Student: The target is a DUF2489 domain-containing protein from Gammaproteobacteria: MDVKDQEKIIDTCQSLVNDDINFIEGCRQLVSLRNQLNLENDSDFLPFVGVASETDGYPEPSIRENFSSDYLKRIDEEVSDYIALVRPSIVDACSALISKYKVL

The starting nanobody is: DVQLVESGGGLVQAGGSLRLSCAASGFLFQYYVMYWGRQAPGKGREWVSGISPGSDVTAYASSVKGRFTISRDNAKNTLYLQMNNLKPEDTALYYCAKYSLSAKYGQYWGQGTQVTVSS

The predicted pose of the binder on its target:
Amino acid sequence: MDVKDQEKIIDTCQSLVNDDINFIEGCRQLVSLRNQLNLENDSDFLPFVGVASETDGYPEPSIRENFSSDYLKRIDEEVSDYIALVRPSIVDACSALISKYKVL
Amino acid sequence: DVQLVESGGGLVQAGGSLRLSCAASGFLFQYYVMYWGRQAPGKGREWVSGISPGSDVTAYASSVKGRFTISRDNAKNTLYLQMNNLKPEDTALYYCAKYSLSAKYGQYWGQGTQVTVSS
């Protein structure tokens, strides 16, 4: 894994902590990086895998127009409640990854 | 694969207490949000409580807040619901669920345990 890949992990984690990225999309990006970089054995990513798995089917921003407003209102409320439960765990997981790759 | 087995239900007088358990297997329990739900006779399913993977965040339906306490033991793959000051309105089939948006209550829940509160 090169420095550019480490920076992508740190930047995504920092964006999640700062609430500068869509929460679900940020978790999905970290899972994608984990898979691309063959980091399946790194348990520091497992909290994000949990979120991605639990929110499978939540529309990414680019396809939301394909869904009815009533459906989107219902699932947005449900996902918002779920995020409130999981956000502290995700912030902690982000801090662990930032510490892992920022120690130079 | 995913199995959830509830226990601890029964018949109890109003004002009494029960402790429900949910034994989980077939997934990495410690990384997932877990829920308790219930279904009263003739009604739809109702979300009761949820708990974060690390137990640091809990949430409750307004109807049970202050009376029910959710907890988990990740070393034992077990979810709990302590129910105090039970009311006849709490009579329902109680089940635990592994949260999933795409199949909210339909994909991963147990058979349930019956709680009956007599007045």

Where do they meet?

Tutor: At a mostly helical target surface, including acidic E54 and E78 and hydrophobic I75, Y82 and L85. Numbering is sequential along each chain, not an antibody scheme. All structures and outcomes here are computed predictions, with nothing measured in a lab.

Student: What does the binder mutation S52G do?

Tutor: S52, in CDR2, grazes target L85 and S89. Predicted affinity increases greatly, making this mutant the baseline. Binder P53 now rests against target S89, while binder Y35 leaves target L85. Removing the side chain probably lets CDR2 settle closer.

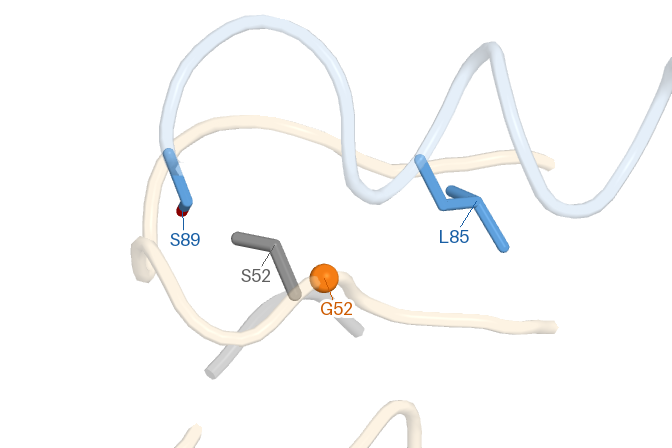
S52G beside target L85 and S89, with old side chains gray, new ones orange and target residues blue. Only one of the repeated predictions is pictured each time, with dashes for its possible hydrogen bonds; some don't hold up in repeat predictions, and the text doesn't count them.

Student: And G52S+L101I?

Tutor: G52 skims target L85. L101, in CDR3, lies against target Y58, I75 and E78 and shares a backbone hydrogen bond with E54. The mutant underperforms badly in silico and cannot be placed reliably. Restoring serine could explain that, so isoleucine's effect is unknown.

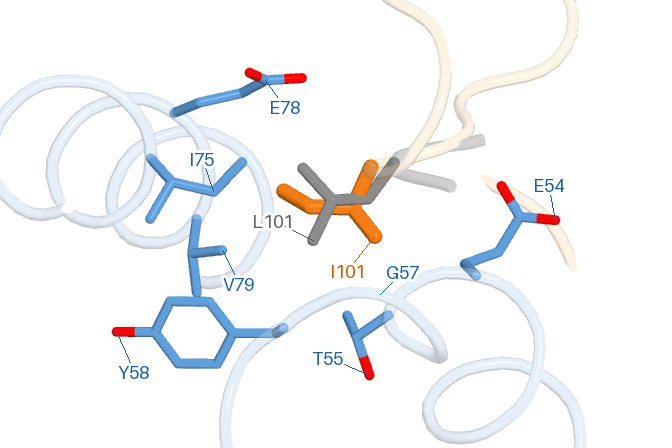
L101I among target E54, Y58, I75 and E78.

Student: What about Y31D+S100G?

Tutor: Y31, in CDR1, covers target L46 and P47; S100's backbone hydrogen-bonds to target E54. Predicted affinity decreases sharply, and no dependable pose emerges. Lost aromatic packing or a floppier CDR3 could be responsible.

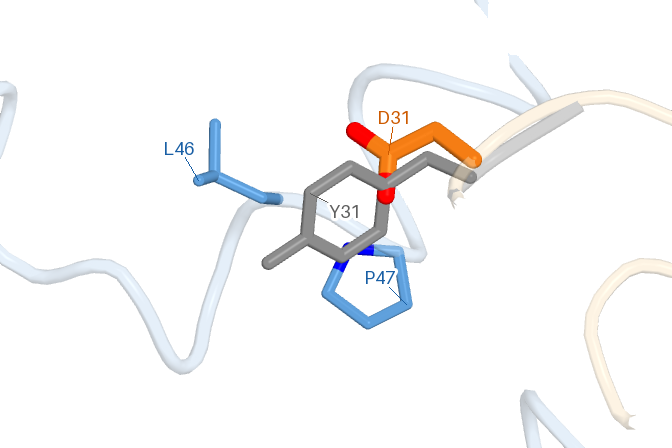
Y31D overlaid on the baseline pose, near target L46 and P47.

Student: How does L101N+S102N fare?

Tutor: L101 sits against target Y58 and I75, while S102 brushes target D56. The pair is predicted to be very harmful. N101 keeps the backbone bond and adds one to target G57, but polar contacts may be a poor substitute for leucine's hydrophobic packing. N102 could also contribute.

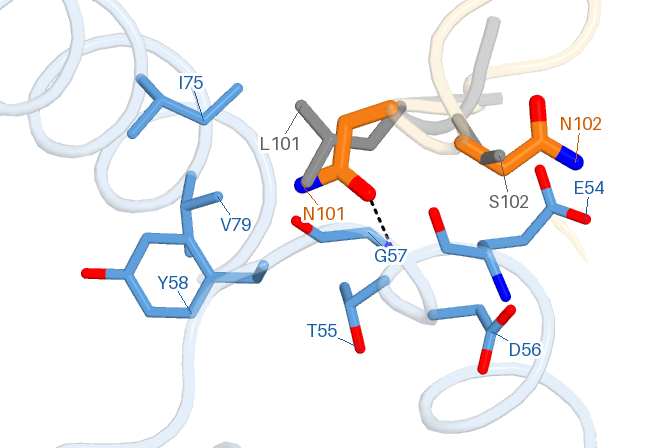
L101N+S102N near target E54, G57, Y58 and I75.

Student: And Y32S+Y99H?

Tutor: Y32, in CDR1, contacts target G50 and E54. Y99, in CDR3, contacts target E54, E78 and Y82, hydrogen-bonding to E78. This mutant is far less likely to bind, by the model. S32 hydrogen-bonds to target E54, but H99 loses E78. Shrinking both side chains plausibly sacrifices too much packing.

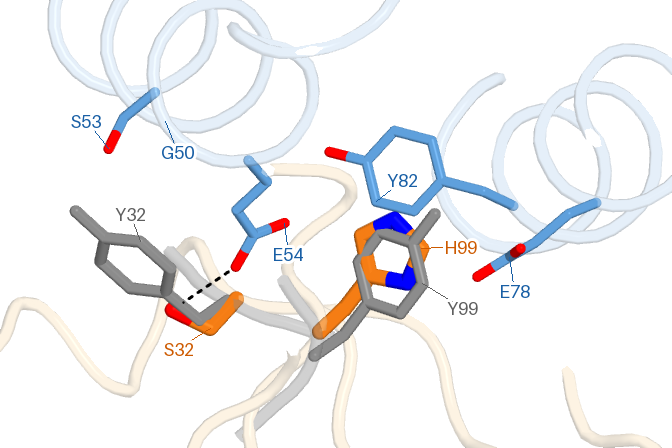
Y32S+Y99H with target G50, E54, E78 and Y82.

Student: What happens with G50E?

Tutor: The binder's G50, in CDR2, just reaches target L85. Predicted affinity decreases. Glutamate packs against that leucine, but binder P53 loses target S89, and binder K98 loses its salt bridge to target E54. Extra negative charge may suit this acidic site poorly.

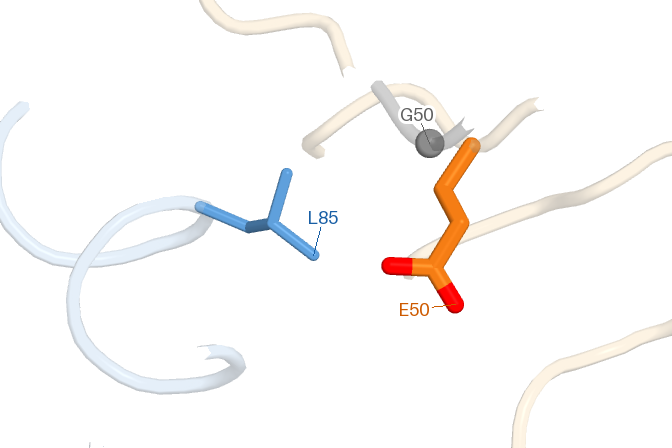
G50E beside target L85.

Student: What about Y99F+S100Q?

Tutor: Y99 hydrogen-bonds to target E78, and S100's backbone to target E54. The mutant outperforms in silico and becomes the baseline. F99 keeps the ring contacts without the hydrogen bond, while Q100 bonds to the backbone of target S53 and E54. Target E54 also gains a bond to binder V33's backbone, though it loses binder K98. Glutamine's longer reach may help anchor the loop.

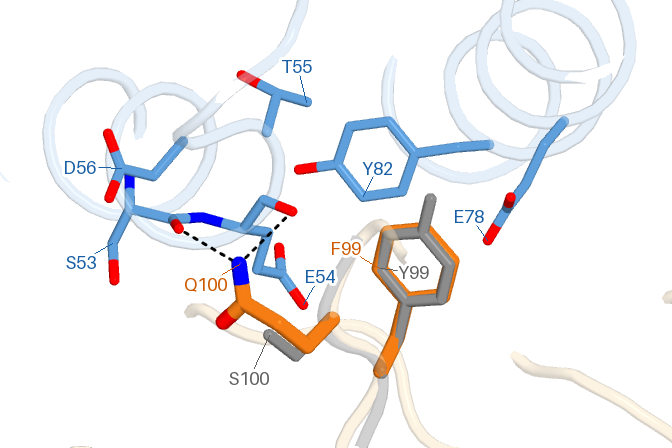
Y99F+S100Q with target S53, E54, E78 and Y82.

Student: And I51Y+G54N?

Tutor: I51 lightly touches target L85, and binder G54's backbone hydrogen-bonds to target S89. Together the mutations are predicted to be harmful. Y51 has no stable contact and N54 loses that bond, suggesting a disturbed CDR2, though either could be the cause.

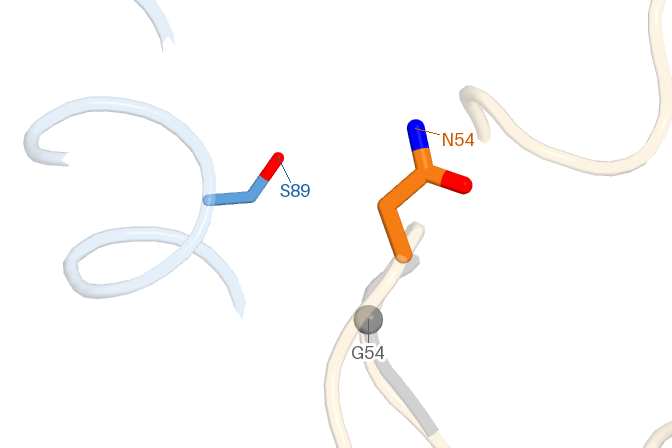
G54N beside target S89.

Student: How does G52H do?

Tutor: G52 makes only glancing contact with target L85. Histidine leaves the nanobody much less likely to bind, by the model. No reliable pose appears, probably because the ring has no room.

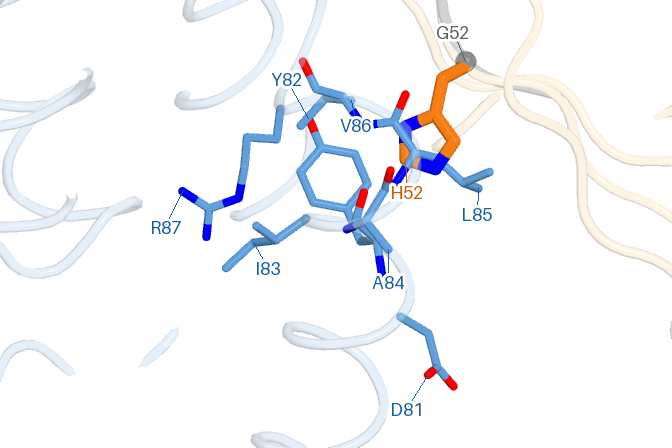
G52H overlaid on the baseline pose, near target Y82, L85 and V86.

Student: What does the reversal F99Y show?

Tutor: F99 rests on target E54, E78 and Y82. Predicted affinity is essentially unchanged, and the baseline keeps phenylalanine. Tyrosine regains the bond to E78 without apparent benefit, which points to S100Q as the source of the earlier gain.

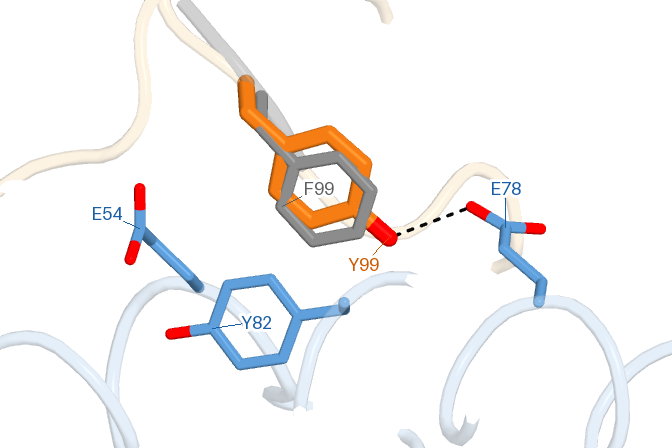
F99Y among target E54, E78 and Y82.

Student: And A103I?

Tutor: A103, in CDR3, grazes target Y71 and I75. The mutation is predicted to be harmless, but no improvement, so it is not kept. Isoleucine contacts target G57, Y58, Y71 and I75, and binder K104 gains a salt bridge to target D56. The contacts don't explain why nothing is gained.

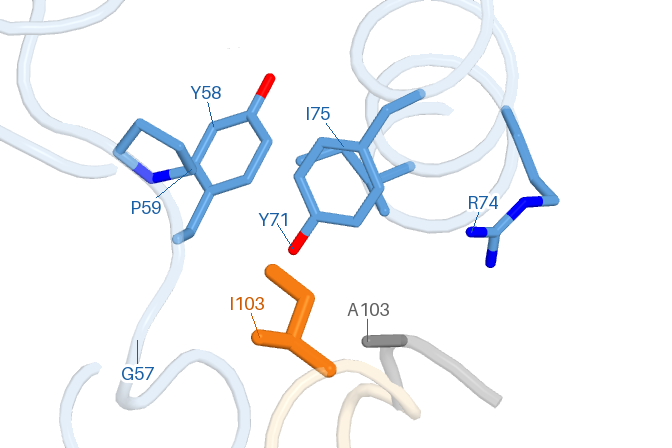
A103I near target G57, Y58, Y71 and I75.

Student: What about L101S?

Tutor: L101 nestles among target T55, Y58, I75, E78 and V79. Predicted affinity decreases steeply. Serine keeps the backbone bond to target E54 and bonds to the backbone of G57 and Y58, but the packing disappears, as does binder S102's bond to target E78. This pocket appears to need hydrophobic bulk.

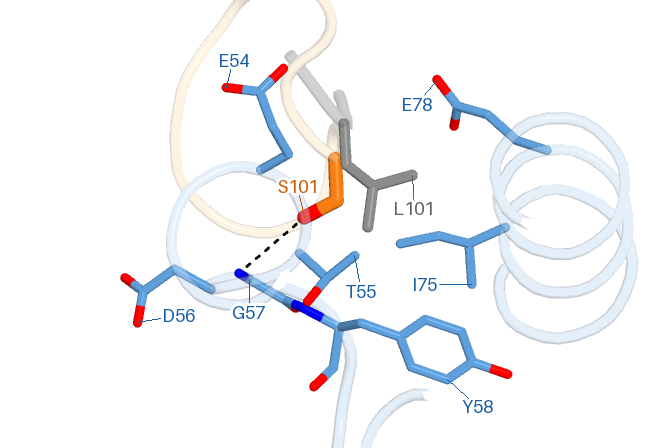
L101S with target E54, G57, Y58 and I75.

Student: And P53Y?

Tutor: P53 leans on target V86 and S89. In silico, the mutant underperforms by a wide margin. Tyrosine hydrogen-bonds to the backbone of target P47 and V51, but binder G54 loses its bond to target S89. Compact, rigid proline probably preserves the loop's fit.

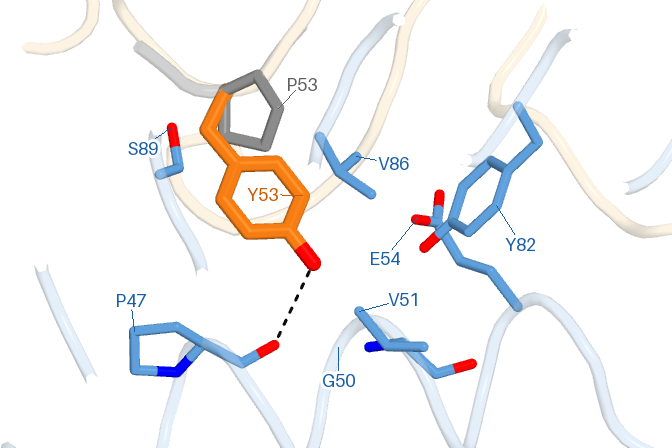
P53Y near target P47, V51, V86 and S89.

Student: How about G50R?

Tutor: Binder G50 scarcely meets target L85. The mutant is about as likely to bind, by the model, and the baseline stays. Arginine packs against L85 as glutamate does, suggesting that glutamate's problem is charge rather than size.

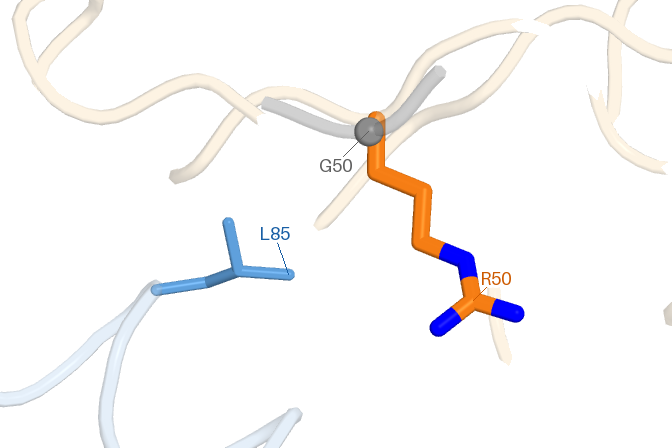
G50R beside target L85.

Student: What does F99L do?

Tutor: F99's ring spans target E54, E78 and Y82. Leucine is predicted to be harmful. It merely brushes E54, and binder Q100 and L101 lose contacts too. A broad aromatic ring may brace this part of CDR3.

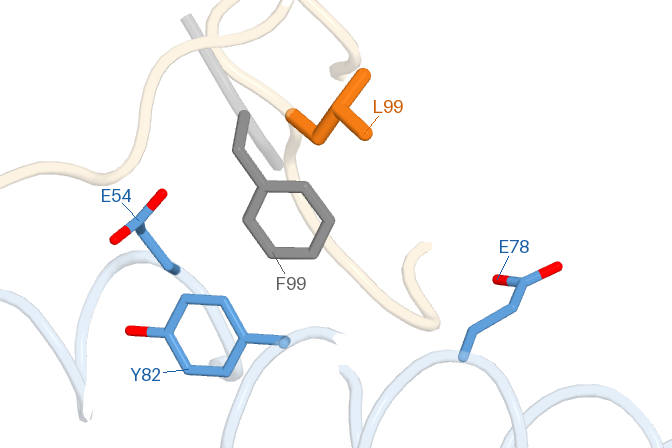
F99L among target E54, E78 and Y82.

Student: What happens with G52E?

Tutor: G52 sits just within reach of target L85. The mutation is predicted to be very harmful, and the nanobody finds no convincing position. As with serine and histidine, the likely trouble is a side chain where there is little space, and the negative charge may add to it.

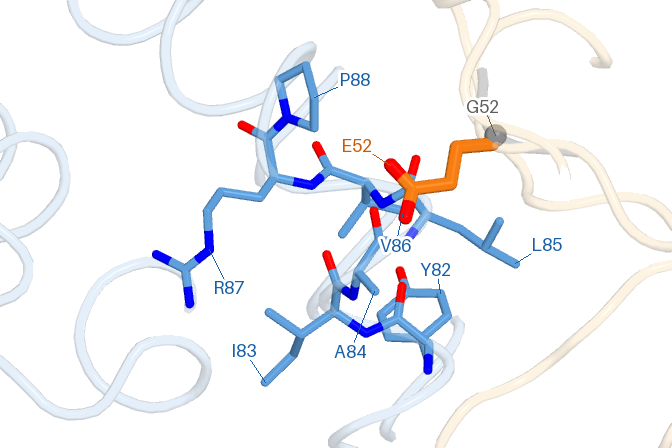
G52E overlaid on the baseline pose, near target Y82, L85 and V86.

Student: And F99K+S102H?

Tutor: F99 lies against target E54, E78 and Y82, and S102's backbone hydrogen-bonds to target R74 and E78. Predicted affinity decreases greatly. K99 hardly engages, H102 trades those bonds for contact with target G57 and I75, and binder L101 loses target T55 and Y58. CDR3 seems to shift, though neither mutation can be singled out.

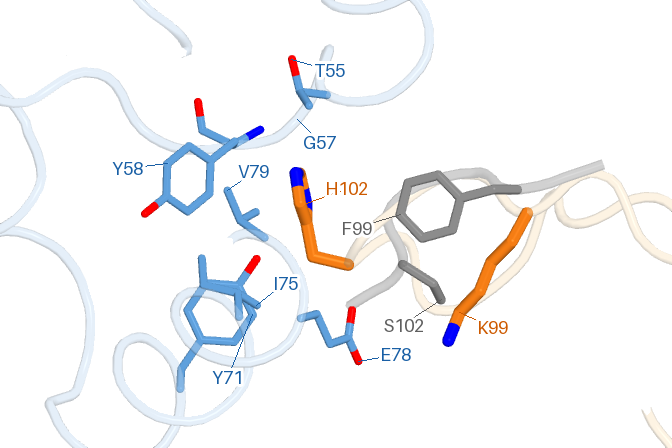
F99K+S102H near target G57, Y58, I75 and E78.

Student: What about T58L?

Tutor: Binder T58, in CDR2, has a faint contact with target L85. The mutant underperforms severely in silico, with no trustworthy pose. So slight a contact doesn't explain the loss.

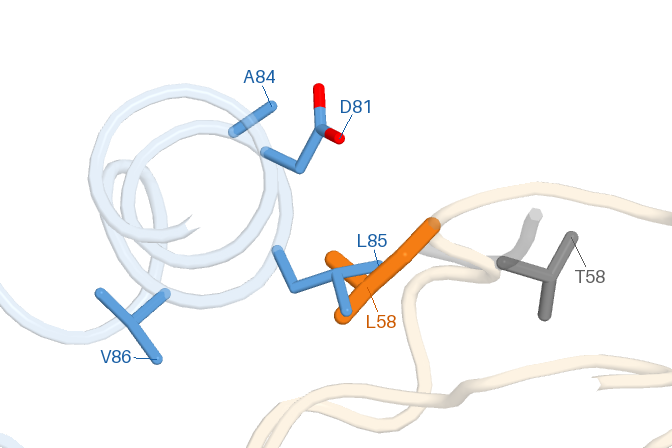
T58L overlaid on the baseline pose, near target D81, A84 and L85.

Student: Which design comes out best?

Tutor: The one carrying S52G+Y99F+S100Q, which far outperforms the starting nanobody in silico and has a confidently predicted interface. Its sequence is: DVQLVESGGGLVQAGGSLRLSCAASGFLFQYYVMYWGRQAPGKGREWVSGIGPGSDVTAYASSVKGRFTISRDNAKNTLYLQMNNLKPEDTALYYCAKFQLSAKYGQYWGQGTQVTVSS

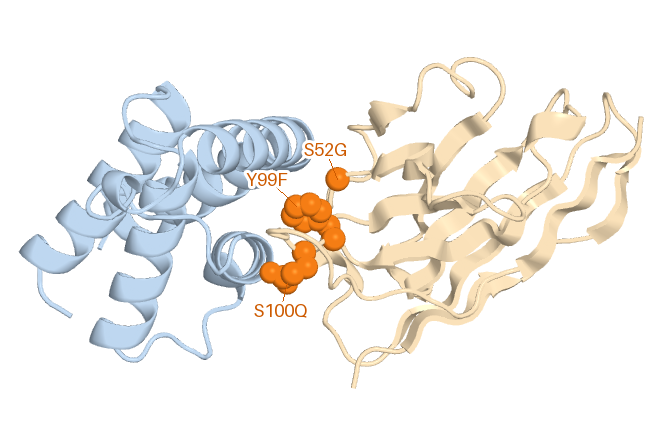
The final complex, with the target pale blue, the binder pale orange and the side chains changed from the start as orange spheres.

Student: So what does this target want from a binder?

Tutor: The predictions favor a CDR3 anchored around target E54. That means a broad aromatic ring, phenylalanine or tyrosine, at binder position 99 against target E54 and Y82, glutamine at 100 reaching the backbone of target S53 and E54, and leucine at 101 filling the pocket lined by target Y58, I75 and V79.

In CDR2, they favor a close fit along target L85, V86 and S89, with glycine at binder position 52, proline at 53 and threonine retained at 58. The CDR1 tyrosines at 31 and 32 also look worth keeping, as do binder G54 and S102, though each is changed only alongside another mutation.

They argue against a side chain at binder position 52, a bulky ring at 53, a non-aromatic residue at 99, a small polar one at 101 and an acid at 50. In these models, extra hydrogen bonds do not make up for lost packing or a disturbed loop.